Researcher: What is the target, and what are the two starting sequences?

Modeller: The target is an AlpA family phage regulatory protein from Alteromonadaceae, and the chain used may be only one domain of it. The binder is a small helical protein of 89 residues.

Target sequence: MTDVTILRLPEVLLKSGSKRSTLWQHIKAGLFVPPIKLGGRSSGFIKHEVDAIIAAHAVGMDDKEVKDLVVKLVEKRKESASKLLQELVA

Starting binder sequence: SNEVSEREVQEFVDLLVANHGSPRALRIFDRVWDRGEARASLRAMERVARLLAEKARALGKDESLLDLTEAYRFYADDFRARLEERAAQ

Here is the predicted structure of the unmutated complex.
């Protein structure tokens, strides 16, 4: 079972060094992962996905490479969730 | 601390609308949020979101203004959720 740590918006802004406008623009442009809904008005981000994007910037990936990484992260997010749900509905 | 006033709410909305589609709107957006959170002014920030949405509808479907409105709503929802969680603890 993979542990999933959730970061809240202030933590993501601090960790990434981004302003709110920058984070929003990156999400819309596919340069950052979309948030997940936690219930009610709450949103969060999966920590390992955020860390992956920060590491991508640290090694000098360009926008195209980051967009490709984001696509892969979101695909893996969906695949992992689907596997877990299938296991529960044996 | 001093809450964001109704006059400041109207000024923020006017500035955001007047500058939508330019880089200045992003700087104004960030400044508005920095002030609102620093003053714990949830009600004022929610009112900015409502007024901005009303202006976006009134001015048509400008993609920049709609995007700014979505961004503002996203952060306002999060701010409310965090304050409600804190109050429940």
């Amino acid at each position: 079972m993979t542990d999933v740590t959730i970061l809240r918006l202030p933590e993501v802004l601090l960790k990434s060094g981004s302003k709110r406008s920058t984070l929003w623009q990156h999400i819309k442009a596919g340069l950052f992962v979309p948030p997940i809904k936690l219930g009610g008005r709450s949103s969060g981000f999966i920590k390992h996905e955020v860390d992956a994007i920060i590491a991508a910037h640290a090694v000098g990936m360009d926008d195209k490479e980051v967009k490709d990484l984001v696509v892969k992260l979101v695909e893996k997010r969906k695949e992992s969730a689907s596997k877990l749900l299938q296991e529960l509905v044996a | 601390s001093n809450e964001v006033s109704e006059r400041e709410v109207q000024e923020f909305v006017d500035l955001l609308v007047a500058n939508h589609g330019s880089p200045r709107a992003l700087r104004i957006f960030d400044r508005v949020w920095d002030r609102g959170e620093a003053r714990a002014s949830l009600r004022a920030m929610e009112r900015v979101a409502r007024l901005l949405a009303e202006k976006a509808r009134a001015l048509g479907k400008d993609e920049s203004l709609l995007d700014l409105t979505e961004a503002y709503r996203f952060y306002a929802d999060d701010f409310r959720a965090r304050l409600e969680e804190r109050a429940a603890q």

Researcher: What does the target's site look like, and how does the starting binder meet it?

Modeller: The site mixes greasy and positively charged surface. The target offers L9, P10, W24 and P35 for packing, with R8, K19, R20, K28 and R41 around them. The binder answers with two helices. On helix 2, L26 and F29 pack near the target's S21, while D30, D34 and E37 deal with its K19, R20 and S21. On helix 4, D67 and E70 face W24 and K28, F74 and Y75 cover L9, and D77, D78 and E85 pair with arginines. All of this, structures and outcomes alike, is computed; nothing here has been measured.

Researcher: The first variant is E8R+D67F. E8, on helix 1, has no steady target contact. D67 hydrogen-bonds to the target's W24 and forms a salt bridge with its K28. What happens?

Modeller: Predicted binding is strongly reduced, and the model finds no placement it trusts, so the new contacts are unknown. The old ones don't explain the result, and the two mutations can't be separated. The starting design stays the reference.

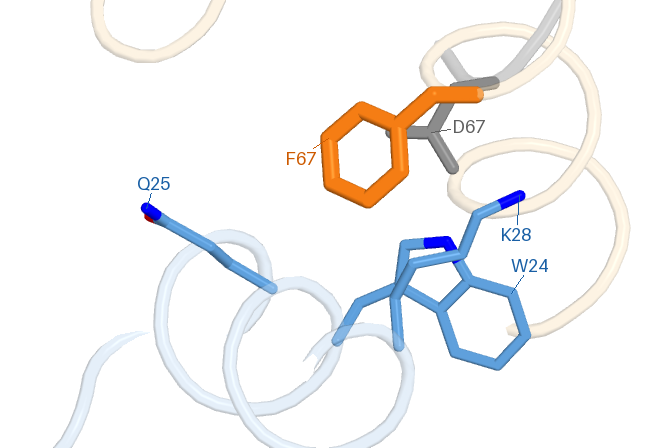
Close-up of D67F near the target's W24, Q25 and K28, with the old side chain gray, the new one orange and the target's residues blue. Each close-up shows one of several predicted models, with close polar atoms joined by dashes; the text follows the consensus of the predictions, so the two can differ.

Researcher: Next is D67F+A71G, again on the starting design. A71 sits one helical turn after D67 and packs on the target's W24. Does glycine matter there?

Modeller: Predicted binding is improved, and this variant becomes the reference. F67 now packs on the target's W24, Q25 and K28, and its backbone hydrogen-bonds to W24; G71 hardly contacts W24 at all. An aromatic ring plausibly suits the tryptophan, though the share owed to each mutation is unknown. D67F also appears in the previous variant, so its effect seems to depend on its companions.

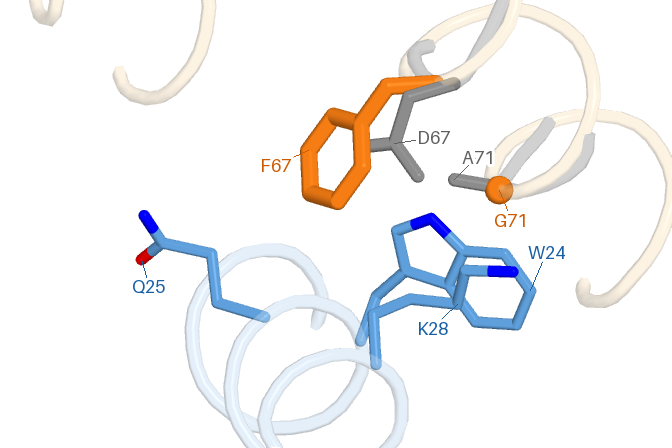
Close-up of D67F and A71G beside the target's W24, Q25 and K28.

Researcher: Now L26I+E37Q+E70R+F74M. L26 packs on the target's S21 and Q25, E37 pairs with R20, E70 packs on W24 and pairs with K28, and F74 packs on L9, W24 and P35.

Modeller: The calculation strongly disfavors it, with no dependable pose. One likely contributor is E70R, which puts a positive charge where the target already has K28. Four mutations together leave the blame unassigned, and the reference stands.

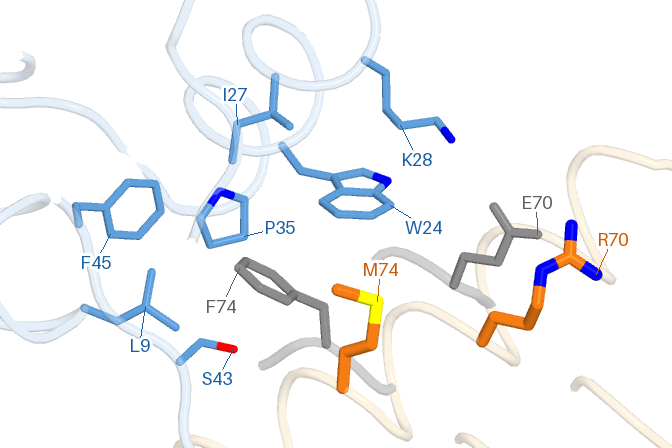
Close-up of E70R and F74M laid onto the earlier design's pose, near the target's L9, W24, K28 and P35.

Researcher: What about F67Y+D77S? The first keeps a ring and adds a hydroxyl; the second shortens a residue that packs on the target's R41 and forms a salt bridge with it.

Modeller: Predicted binding is much reduced, and the complex is no longer placed with confidence. Serine has no charge to offer R41, which may be part of the reason. The reference is unchanged.

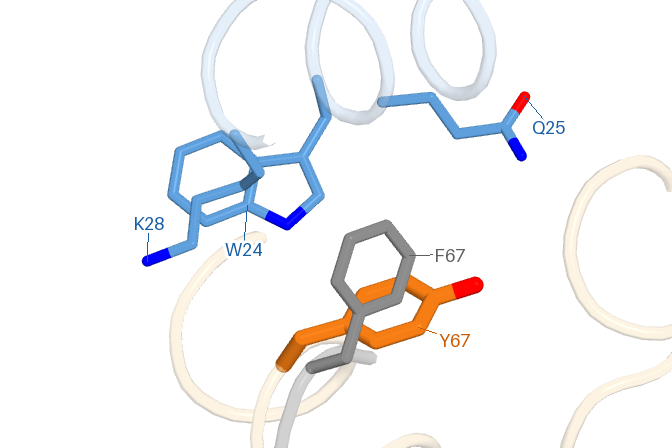
Close-up of F67Y laid onto the earlier design's pose, with the target's W24, Q25 and K28.

Researcher: E70L+A81L makes both positions greasy. E70 touches the target's W24 and K28, while A81 packs on R41 and S42, further along helix 4.

Modeller: This one is strongly disfavored by the calculation, and no reliable pose emerges. Leucine could still pack against W24 but cannot pair with K28, a plausible cost. Whether the larger side chain at 81 also hurts can't be told, so the reference is kept.

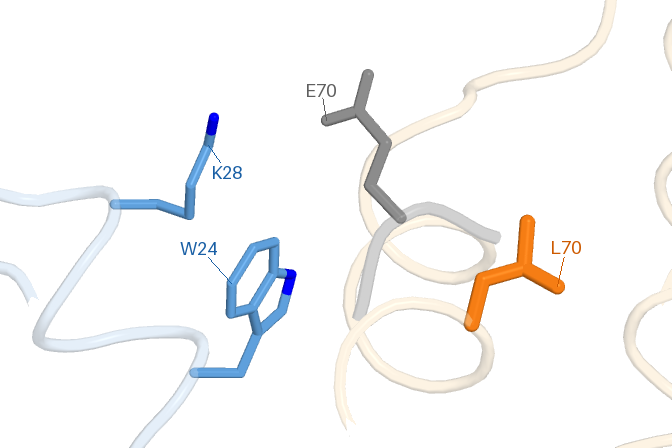
Close-up of E70L laid onto the earlier design's pose, with the target's W24 and K28.

Researcher: On helix 2, L26N+F29I changes two neighbors on the same face. L26 packs on the target's S21 and Q25, F29 on R20 and S21.

Modeller: Predicted binding drops sharply, without a trustworthy pose. Isoleucine is greasy but lacks the aromatic ring of F29, which may matter beside R20. The pair is untested apart, and the reference carries on.

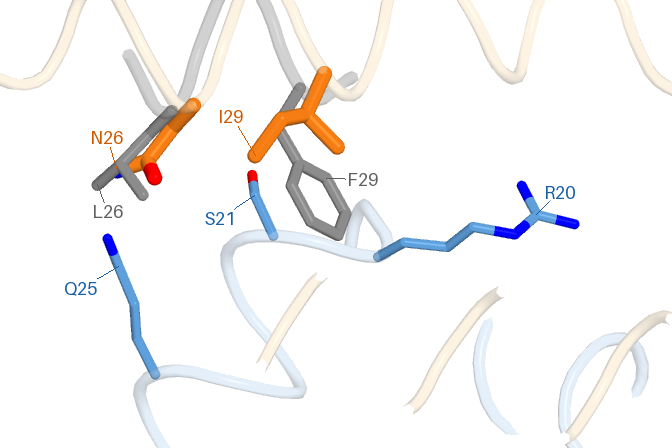
Close-up of L26N and F29I near the target's R20, S21 and Q25.

Researcher: E70R+D77L replaces two acids on helix 4, one facing the target's K28 and the other its R41. Is either charge dispensable?

Modeller: Not in this combination: predicted binding is far lower, and the pose is lost. Both mutations give up a negative charge opposite a positive one, and arginine adds likely repulsion. The reference remains as it was.

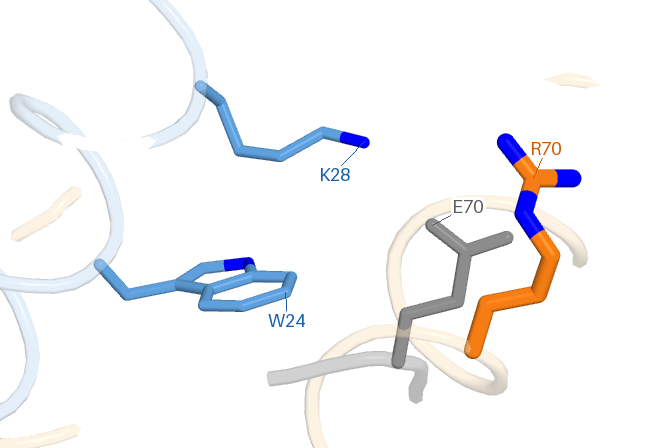
Close-up of E70R laid onto the earlier design's pose, with the target's W24 and K28.

Researcher: A broader variant is L26H+D30F+E70Q+Y75G. D30 packs on the target's K19 and S21 and hydrogen-bonds to S21 and to the backbone of R20 and S21. Y75 packs on L9 and R20 and hydrogen-bonds to R20's backbone. L26 and E70 have the contacts already described.

Modeller: The calculation disfavors it heavily, and the binder has no settled position. Phenylalanine can't supply the side-chain hydrogen bonds of D30, and glycine has no side chain to replace Y75's. Those losses probably contribute, but the four effects are tangled. The reference holds.

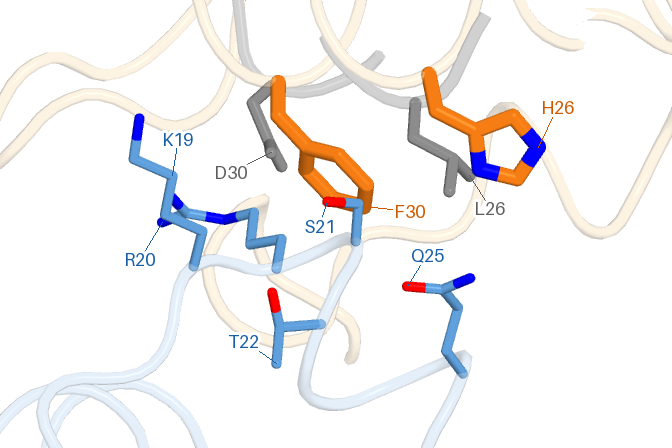
Close-up of L26H and D30F laid onto the earlier design's pose, near the target's K19, R20, S21 and Q25.

Researcher: F74L+D77Y swaps an aromatic for an aliphatic and an acid for an aromatic. F74 packs on the target's L9, W24 and P35; D77 pairs with R41.

Modeller: Predicted binding is greatly reduced, again with no firm pose. Leucine is smaller than phenylalanine and has no ring, and tyrosine lacks the charge of D77. Either could be responsible, so the reference stays put.

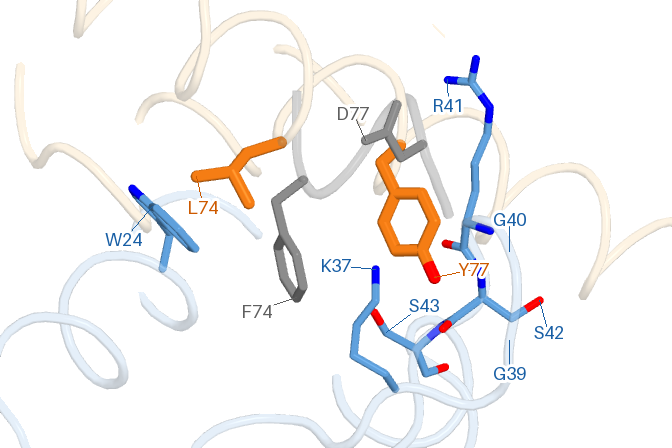
Close-up of F74L and D77Y laid onto the earlier design's pose, near the target's W24, R41, S42 and S43.

Researcher: With E70R+E85G, the second change is near the end of helix 4, where E85 forms a salt bridge with the target's R8 and hydrogen-bonds to S42.

Modeller: It is strongly disfavored, and the model commits to no pose. Two acids that face positive target residues are gone, which is the simplest explanation, though not one that separates them. The reference is retained.

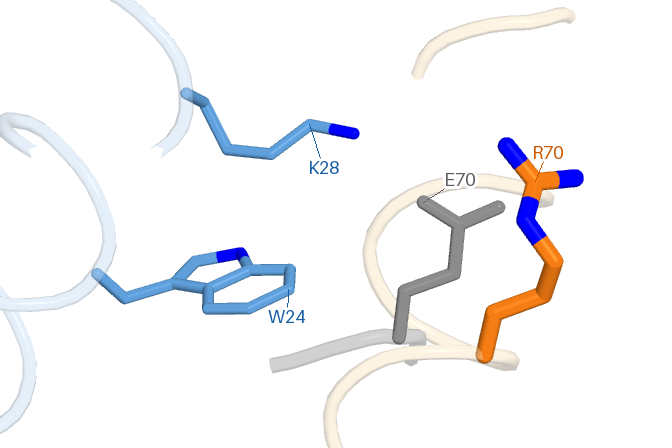
Close-up of E70R laid onto the earlier design's pose, with the target's W24 and K28.

Researcher: F67Y+D78N is a gentle pair by size. D78 packs on the target's L9 and forms a salt bridge with R8; asparagine keeps the shape but not the charge.

Modeller: Gentle or not, predicted binding falls steeply and confidence in the pose goes with it. The missing charge opposite R8 is one candidate, the hydroxyl added to F67 another. The reference does not change.

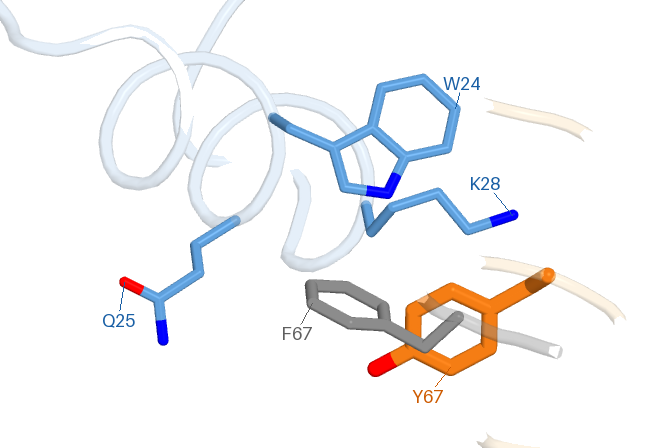
Close-up of F67Y laid onto the earlier design's pose, with the target's W24, Q25 and K28.

Researcher: G21K+R31E+W33F+L68Y falls mostly off the interface. G21 is in a loop, R31 on helix 2 and L68 on helix 4, all without steady target contact. Only W33 on helix 2 touches the target, packing on R20.

Modeller: Predicted binding is improved, and this variant becomes the new reference. F33 still packs on the target's R20, and the other three remain out of contact. The contacts therefore don't explain the gain, nor does anything show which mutation matters.

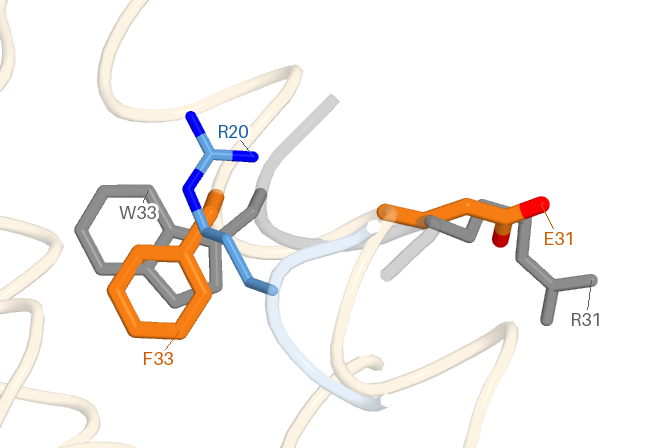
Close-up of R31E and W33F near the target's R20.

Researcher: F29L+E70K returns to the interface. F29 packs on the target's R20 and S21; E70 packs on W24 and pairs with K28.

Modeller: The calculation disfavors it by a wide margin, with no confident placement. Lysine at 70 sets like charge against like at K28, and leucine lacks the ring of F29. Both are reasonable suspects, and the reference persists.

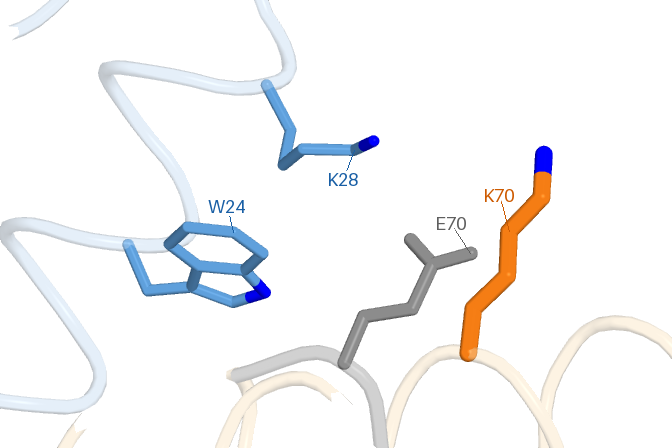
Close-up of E70K laid onto the earlier design's pose, with the target's W24 and K28.

Researcher: E31R+F33W+F67D+G71A puts the starting residues back at four positions. In the reference, F33 packs on the target's R20, F67 covers W24, Q25 and K28, G71 hardly meets W24, and E31 touches nothing.

Modeller: Predicted binding is much reduced, and the pose is no longer trusted. Aspartate gives up the aromatic surface F67 lays on W24, a likely part of the loss. The four revert together, so none can be singled out, and the reference survives.

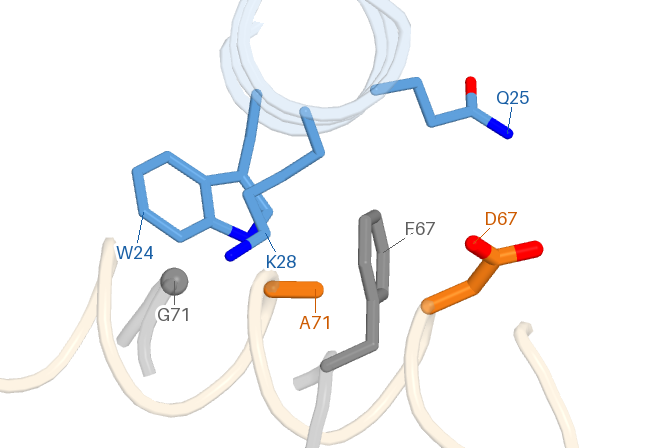
Close-up of F67D and G71A laid onto the earlier design's pose, with the target's W24, Q25 and K28.

Researcher: H20R+G36M involves a loop residue and a helix 2 residue, neither in steady contact with the target. Can that register at all?

Modeller: It does: predicted binding is improved, and the reference moves to this variant. R20 and M36 of the binder still make no steady contact. Elsewhere, F74 now also packs on the target's S43, and D78 hydrogen-bonds to that residue's backbone. How the mutations lead to this is not visible in the contacts.

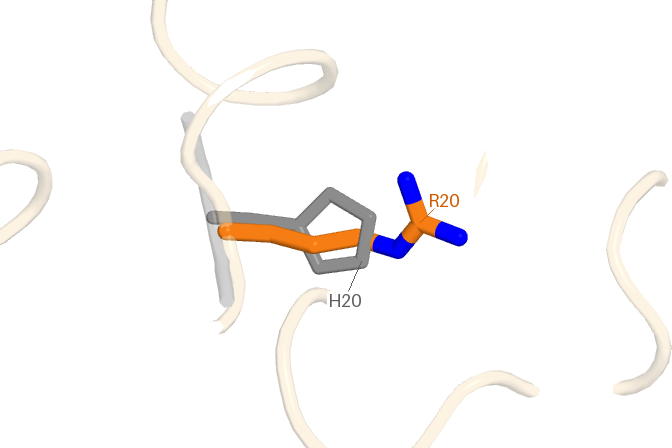
Close-up of H20R, with no target residue close enough to be drawn.

Researcher: L26G+V48F removes a side chain that packs on the target's S21 and Q25, and enlarges a helix 3 residue with no steady contact.

Modeller: This variant is favored by the calculation and becomes the reference. G26 loses the packing, but its backbone hydrogen-bonds to the target's S21. F48 stays out of contact. R82 now packs on the target's R8, while D30 no longer packs on K19. The new hydrogen bond may help, but V48F could equally matter.

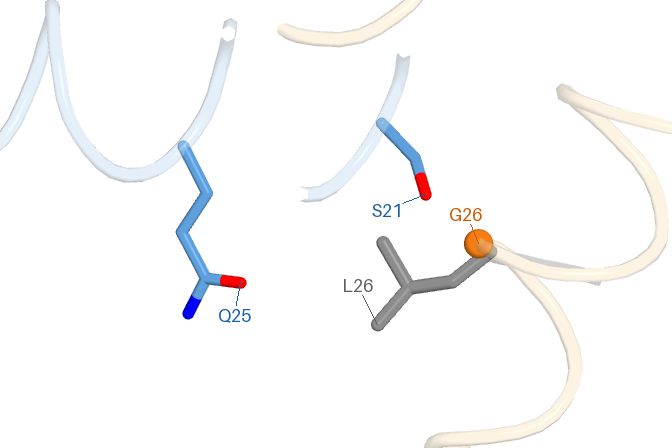
Close-up of L26G near the target's S21 and Q25.

Researcher: And E70M+D77L? Methionine is long and greasy, facing the target's W24 and K28; leucine faces R41.

Modeller: Predicted binding is sharply reduced, and no credible pose is found. Neither new side chain can form the salt bridges of the acids it replaces, which probably counts against the pair. The reference stays.

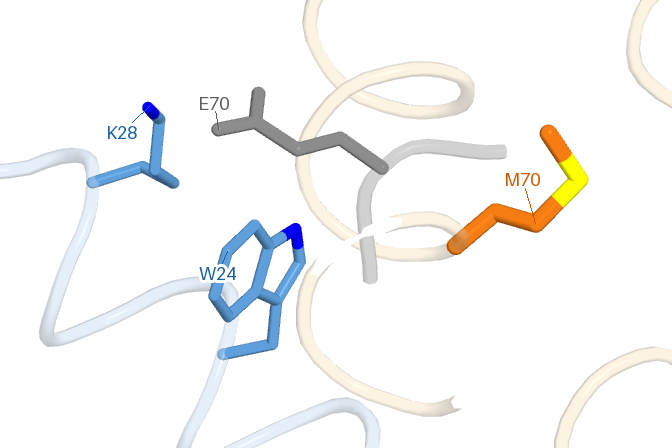
Close-up of E70M laid onto the earlier design's pose, with the target's W24 and K28.

Researcher: Which design is the overall best, then?

Modeller: The L26G+V48F variant, which also carries every earlier mutation that was kept. Its predicted binding is strongly improved over the starting design, and its modelled interface is confident.

Final binder sequence: SNEVSEREVQEFVDLLVANRKSPRAGRIFDEVFDRMEARASLRAMERFARLLAEKARALGKDESLLFYTEGYRFYADDFRARLEERAAQ

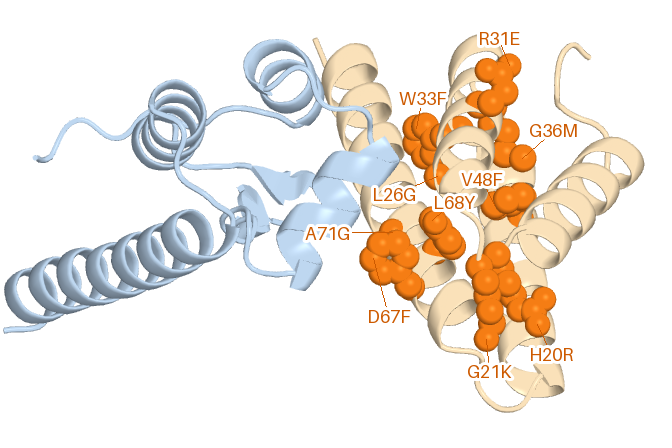
The whole final complex, with the target pale blue, the binder pale orange and the side chains that differ from the start as orange spheres.

Researcher: What does this target want from a binder?

Modeller: The predictions favor acids opposite its positive residues. E70, facing the target's K28 and W24, is the most tested: arginine, lysine, leucine, glutamine and methionine all appear in disfavored variants. D77, facing R41, fares no better as serine, leucine or tyrosine. D78 and E85 near R8, and E37 near R20, point the same way on one trial each. Every one of these changes has companions, so the pattern is suggestive, not proven.

Aromatic side chains come next. F67 lies on W24, F74 reaches L9, W24, P35 and S43, and F29 covers R20 and S21. Aliphatic replacements at 29 and 74, and tyrosine at 67, occur only in disfavored variants, again never alone. D30 and Y75 add side-chain hydrogen bonds around R20 and S21 that look worth keeping.

Position 26 is more permissive than its packing suggests, since glycine is accepted there alongside V48F. Positions away from the interface deserve attention too, because some favored variants change mostly or only those, for reasons the contacts don't reveal. What to avoid, on these predictions, is positive charge near K28, loss of the acids facing arginines, and trading the aromatic contacts for smaller greasy ones.